The starting design was a 116-residue nanobody modelled against the β-strands and adjoining loops of a TrkA domain protein from Actinomycetes. All structures and binding outcomes described here were computed rather than measured.

Target sequence: MGKGVHIQELPGLGTRYDVDLRSSDGERVSIVVSRDGKRHLYVFTSRSDEPAAVVELTEEQARKIGAVLAGTFFTD

Starting design: QLQLVESGGGLVQAGGSMRLSCAASGSIALASMGWHRQAPGKQRELVAAIFFRVTGYDDSVKGRFTISRDNTKNTVYLQMNSLKVEDTAVYYCARQDRYDSDPIYWGQGTQVTVSS

In silico complex, binder last:
């Protein structure tokens, strides 16, 4: 199962990225990068079809979060 | 066996309204759903799409058409207001699932005819 990030174009909407985290628990993240550059983040913490959290990020906010998560965020 | 059944099409006068429905045989909660249309002699074109809270519209229908979904009924709707003769077309429901290499399922289509 060499599955990292699933990428799918959504006609009219943008690009959908799916990242499975803990599949046995249904933990996963879906991200839609919409055509206007915003990121729609859907966090699933169970097998439910309803996300536990929904967050909209600007491109800048997503870049900052990505840098923090990757350990590459620096103030100087 | 995924099935998509469109309904609600017909004849309507210009300036009128019409609501299309697309009933899916299974859950649409995690799918990207959309409406496309094809007028005589033209290519099929995207009209509207929806995935969770994200919606998108073709410029020609923005402000007049609204896509929505009811996950409890596995149904997607297209509310069409201020209809114009150029909206005349066969309208197709489309579904794109998360996990497959076969990306889009289509319904049979429903005819919408706008008379002047």
């Amino acid at each position: 199962m060499g599955k990292g990030v699933h990428i799918q174009e959504l006609p009219g909407l943008g690009t959908r990225y799916d990242v499975d985290l803990r599949s046995s628990d249904g933990e996963r993240v879906s991200i839609v990068v919409s055509r206007d550059g915003k990121r729609h983040l859907y966090v699933f913490t169970s097998r439910s079809d309803e996300p536990a959290a929904v967050v909209e990020l600007t491109e800048e906010q997503a870049r900052k979060i990505g840098a923090v998560l990757a350990g590459t965020f620096f103030t100087d | 066996q995924l099935q998509l059944v469109e309904s609600g099409g017909g004849l309507v006068q210009a300036g009128g309204s019409m609501r299309l429905s697309c009933a899916a045989s299974g859950s649409i909660a995690l799918a990207s759903m959309g409406w496309h249309r094809q007028a005589p002699g033209k290519q099929r074109e995207l009209v509207a799409a929806i995935f969770f809270r994200v919606t998108g519209y073709d410029d020609s229908v923005k402000g007049r058409f609204t896509i929505s979904r009811d996950n409890t009924k596995n149904t997607v709707y297209l509310q069409m207001n201020s209809l114009k003769v150029e909206d005349t077309a066969v309208y197709y429901c489309a579904r794109q699932d998360r996990y497959d290499s076969d990306p889009i399922y289509w319904g049979q289509g429903t005819q919408v005819t706008v008379s002047s």

Residues are numbered sequentially along each chain, without an antibody scheme. In CDR1, A29 and L30 rested on target D49, and L30 also reached target R16 and F44. CDR2 covered a largely hydrophobic patch that included target L10, L13, V32, Y42 and F44. CDR3 hydrogen-bonded to target H6, Q8 and E9, and its R98 formed salt bridges with target D18 and D20.

The first round changed A to F at position 49 of CDR2, where the alanine lay against target L13. Predicted binding fell sharply, and alanine was kept. The variant could not be placed reliably on the target, so its contacts are unknown, but a phenyl ring probably needed more room than this site offered.

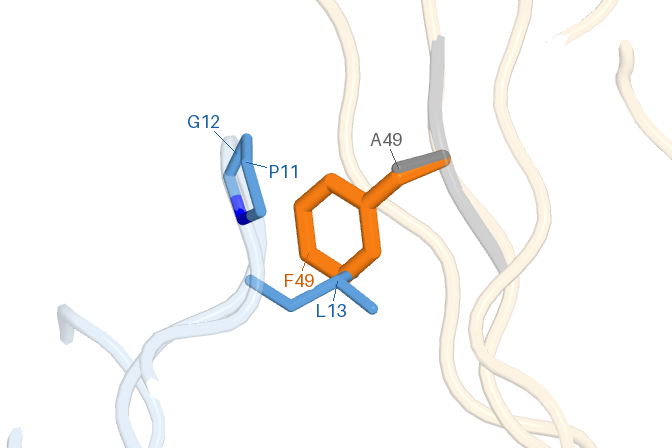
A to F at position 49, overlaid on the earlier pose, with the old side chain gray, the new one orange and target P11, G12 and L13 blue. Each close-up shows one of several predicted models, with close polar atoms joined by dashes; the text counts only contacts that most of the models share.

Round two changed R to T at position 53, a CDR2 residue that touched the target's V54. With threonine introduced, modelled binding improved, and the variant became the best design so far. T53 hydrogen-bonded to target Y42 through both backbone and side chain, although binder S32 lost contact with target L10. A short polar residue may fit more closely against this strand than a long, flexible arginine.

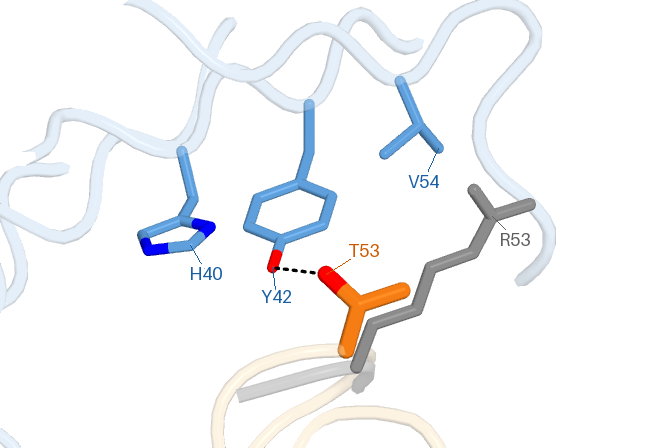
R to T at position 53, with target H40, Y42 and V54.

In round three, G became F at position 56 of CDR2, where glycine only grazed target G12 and L13. The computed interaction was about as strong as before, and glycine stayed. The ring settled on both residues, while binder S32 and L46 gained contact with target L10 and P11, respectively, all without evident benefit.

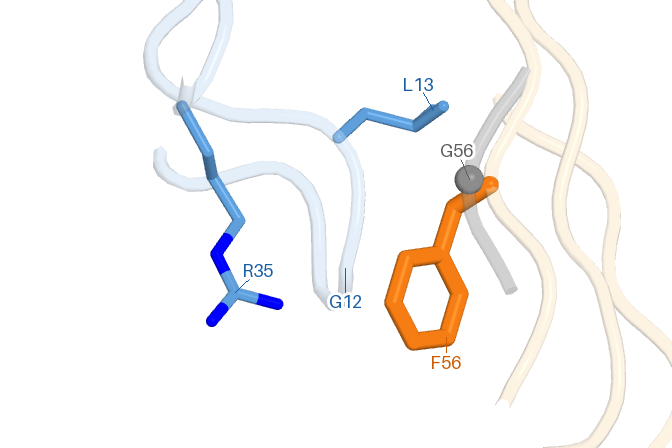
G to F at position 56, with target G12, L13 and R35.

Round four changed V to I at position 54 of CDR2, which nestled among target L13, V32 and H40. This binder was predicted to match the best design so far and was set aside. Isoleucine traded target L13 for Y42; binder S32 regained target L10, but T53 lost its backbone hydrogen bond. Gains and losses plausibly cancelled.

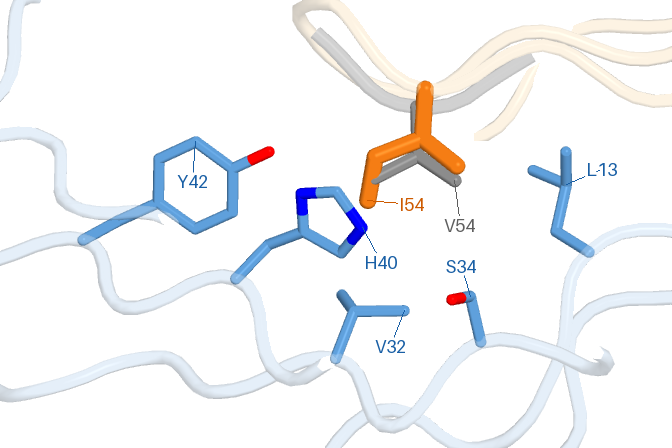
V to I at position 54, with target L13, V32, S34, H40 and Y42.

Round five changed R to Y at position 98 of CDR3. The arginine touched target H6, R16 and D18 and paired its charge with D18 and D20. The prediction for binding was flat, and arginine remained. Tyrosine lay against target R16 and D18 without salt bridges, a loss perhaps offset by removing the repulsion from R16.

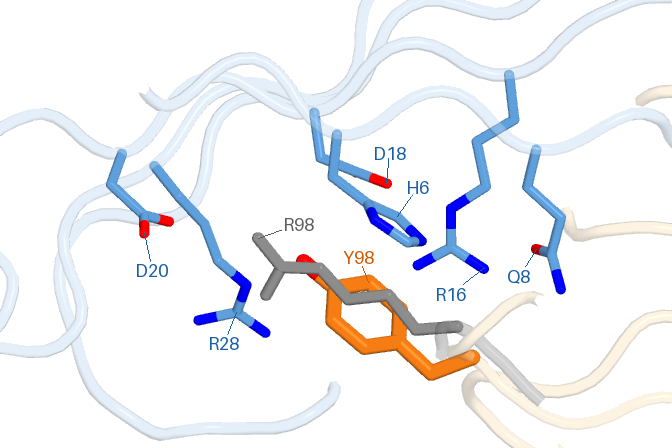
R to Y at position 98, with target H6, R16, D18 and D20.

In round six, F became L at position 52 of CDR2, whose ring contacted target Y42, F44 and P51. When leucine entered the best design so far, predicted binding improved, and the change was carried forward. L52 touched only target Y42, against which binder T53 now packed as well. The smaller side chain may have let the loop seat better there.

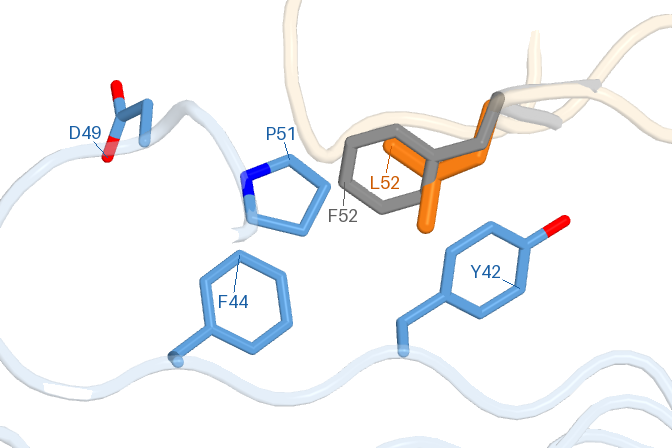
F to L at position 52, with target Y42, F44, D49 and P51.

Round seven changed P to L at position 103, a CDR3 residue with no persistent target contact. The modelled interaction was undisturbed, and proline was retained. Leucine likewise stayed clear of the target, and a new contact between binder S101 and target Q8 apparently mattered little.

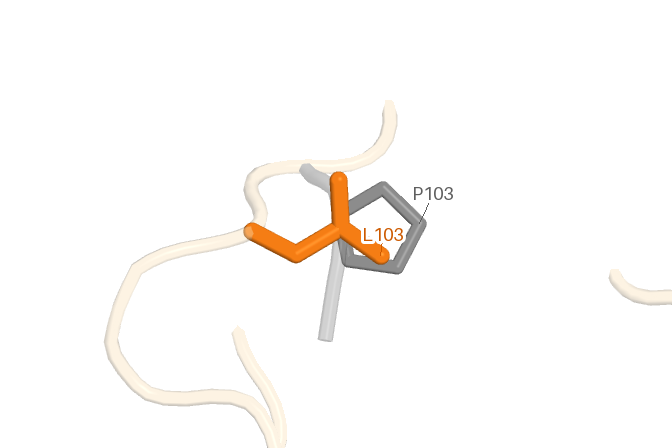
P to L at position 103, with no target residue near enough to draw.

Round eight changed Y to F at position 57 of CDR2, where tyrosine brushed target R35. The variant was expected to bind about as well as the best design so far and was not adopted. Phenylalanine made no lasting contact, suggesting that the hydroxyl and the glancing touch were both dispensable.

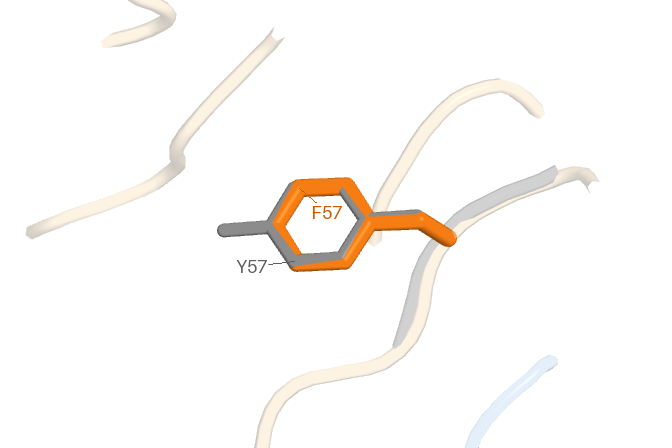
Y to F at position 57, with no target residue in range.

In round nine, A became Y at position 31 of CDR1, where alanine had no stable contact with the target. Predicted binding went up, and Y31 joined L52 and T53 in the best design so far. The tyrosine did not engage the target either, and binder R98 stopped packing against target R16. These contacts do not explain the gain, though an effect on loop shape is possible.

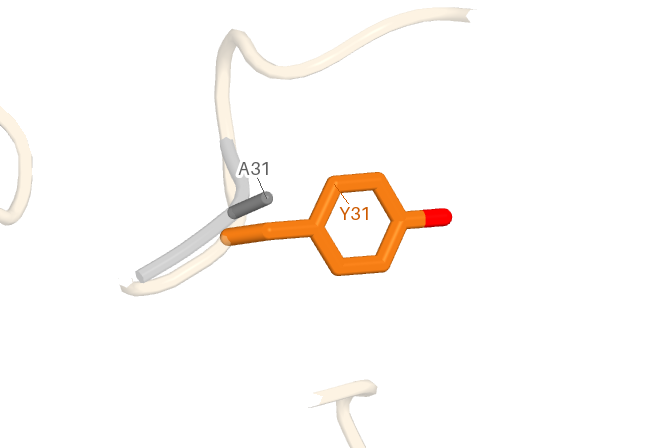
A to Y at position 31, with no target residue close enough to show.

Round ten changed V to N at position 54, replacing the side chain that met target L13, V32 and H40. With asparagine in place, computed binding declined, so valine stayed. N54 hydrogen-bonded to target H40 and, through its backbone, to Y42, but it left L13, and binder R98 lost its backbone bond to target H6. The new bonds probably did not repay the cost of burying an amide among hydrophobic neighbours.

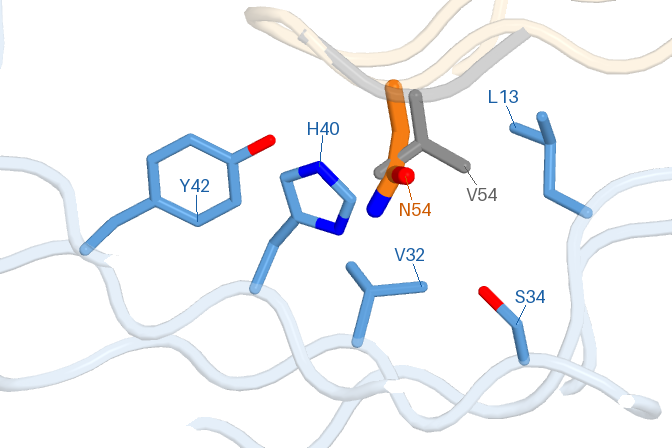
V to N at position 54, with target L13, V32, S34, H40 and Y42.

Round eleven changed Y to W at position 99 of CDR3, which leaned on target H6. The change left predicted binding essentially unaltered and was dropped. Tryptophan rested on the same histidine, its larger ring finding no further partner.

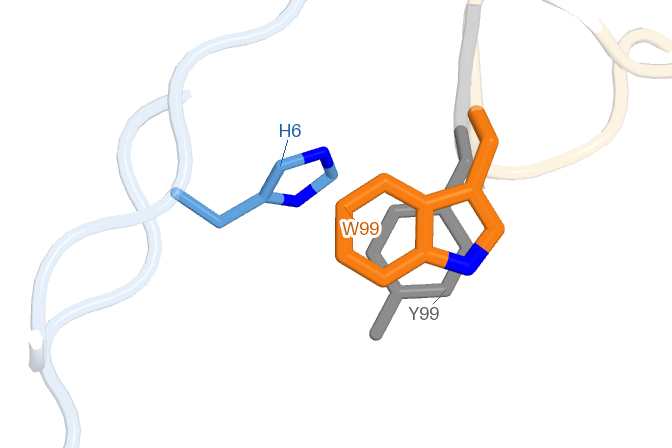
Y to W at position 99, beside target H6.

In round twelve, T became N at position 53, where threonine both packed against and hydrogen-bonded to target Y42. This binder roughly equalled the best design so far in modelled binding, and threonine was kept. Asparagine lost the backbone bond but preserved the side-chain bond and the packing, which seemed sufficient.

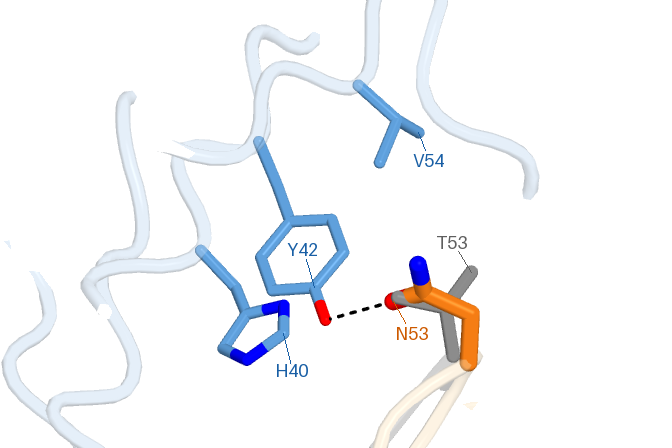
T to N at position 53, with target H40, Y42 and V54.

Round thirteen changed Y to F at position 99, removing the hydroxyl from the ring that touched target H6. Predicted binding was level, and tyrosine remained. Phenylalanine maintained the contact, implying that the hydroxyl contributed little.

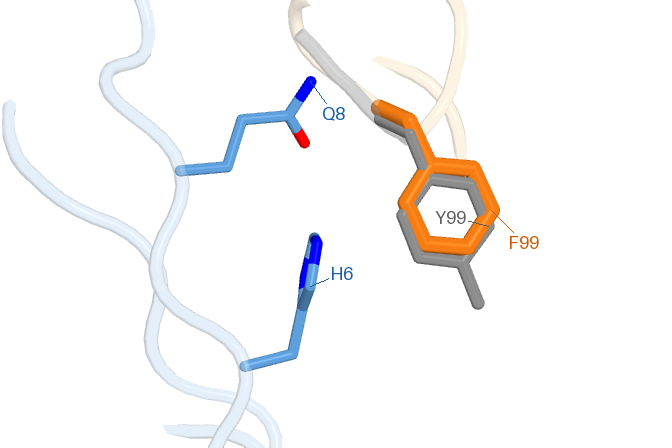
Y to F at position 99, with target H6 and Q8.

Round fourteen changed V to Y at position 54, within the patch formed by target L13, V32 and H40. Once tyrosine was introduced, computed binding dropped steeply, and the change was rejected. Y54 kept target L13 and H40 but exchanged V32 for S34, while binder T53 no longer packed against target Y42. The ring was probably too large for the site and disturbed its neighbour.

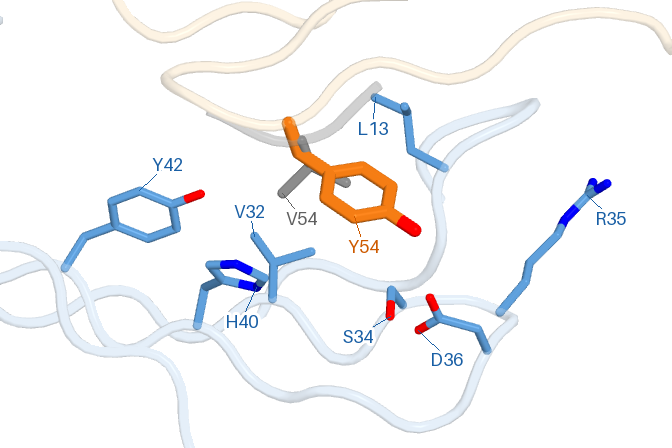
V to Y at position 54, with target L13, V32, S34, H40 and Y42.

In round fifteen, I became K at position 50 of CDR2, which only skimmed target L13. The predicted interaction was little affected, and isoleucine stayed. Lysine made the same marginal contact, so its charge presumably lay outside the interface.

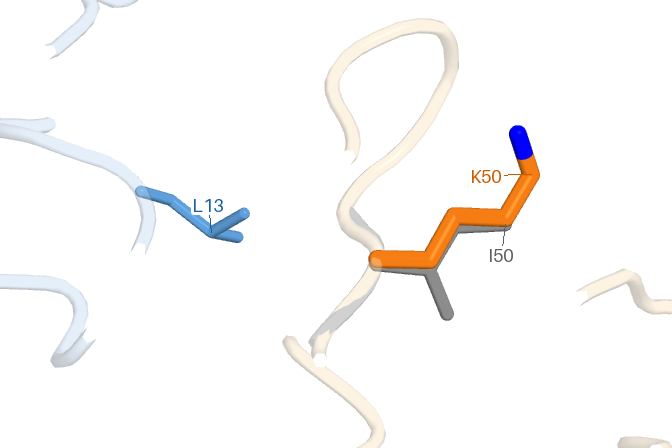
I to K at position 50, near target L13.

Round sixteen changed G to T at position 56, where glycine lightly touched target G12 and L13. The variant was predicted to bind less well than the best design so far and was discarded. Threonine packed against both residues and hydrogen-bonded to the G12 backbone, but binder framework residue L46 lost contact with target P11. Since phenylalanine had been tolerated, branching or polarity close to the backbone is a likelier cause than size.

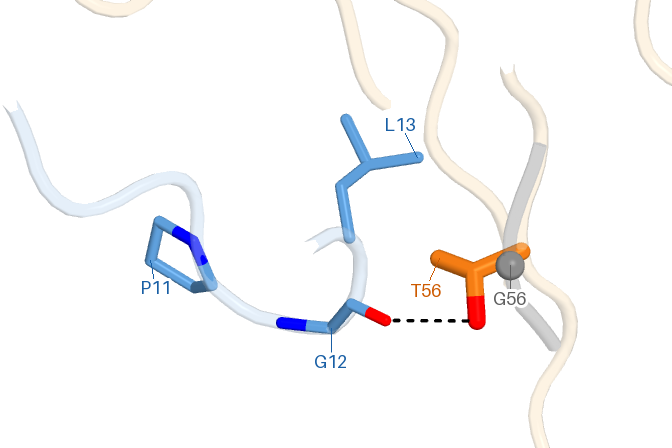
G to T at position 56, with target P11, G12 and L13.

Round seventeen changed I to V at position 50, shortening a side chain at the fringe of target L13. Modelled binding held steady, and the change was not retained. Valine remained just as peripheral, consistent with a minor role for this side chain in recognition.

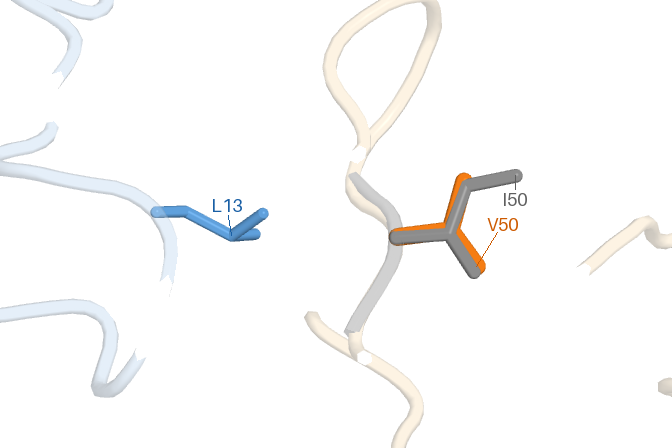
I to V at position 50, near target L13.

In round eighteen, Y became N at position 99, removing the ring that lay on target H6. With asparagine introduced, predicted binding stayed much the same, and tyrosine was kept. N99 scarcely reached the histidine, suggesting that the aromatic contact itself was worth little.

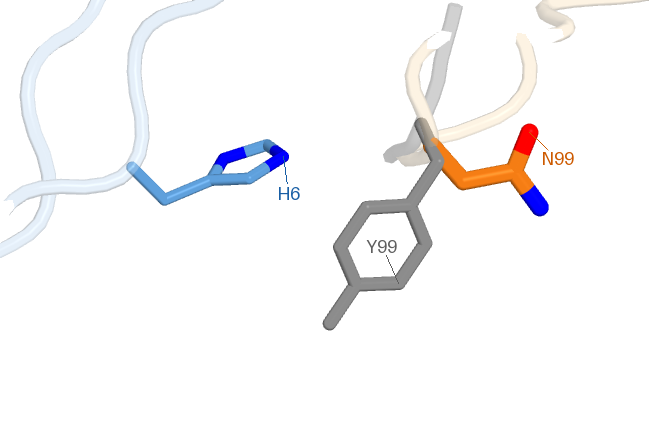
Y to N at position 99, beside target H6.

The best design overall was that of round nine, combining A to Y at position 31, F to L at position 52 and R to T at position 53. Its interface was modelled with confidence, and its predicted binding ranked far above that of the start.

Final design: QLQLVESGGGLVQAGGSMRLSCAASGSIALYSMGWHRQAPGKQRELVAAIFLTVTGYDDSVKGRFTISRDNTKNTVYLQMNSLKVEDTAVYYCARQDRYDSDPIYWGQGTQVTVSS

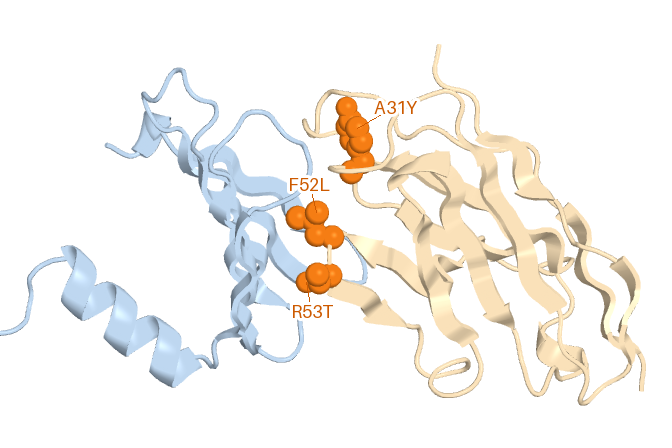
The final complex, with the target pale blue, the binder pale orange and the side chains that differ from the start as orange spheres.

Against this target, the predictions favor a binder with compact side chains at the closely fitted positions of CDR2. These are alanine at 49 against target L13, leucine at 52 and a short hydrogen-bonding threonine or asparagine at 53 against target Y42, and valine or isoleucine at 54 against target V32 and H40. Binder A29, L30 and F51, which were never varied, complete the modelled interface together with the backbone-mediated hydrogen bonds of CDR3 residues 96 to 98. Tyrosine is favored over alanine at 31 for reasons the contacts leave open, whereas positions 50, 57, 98, 99 and 103 tolerated the replacements tried.

The predictions argue against phenylalanine at binder position 49, a polar amide or bulky ring at 54, and threonine at 56. Added hydrogen bonds did not reliably raise predicted affinity, and appeared to help only where the side chain also suited the shape and polarity of its surroundings.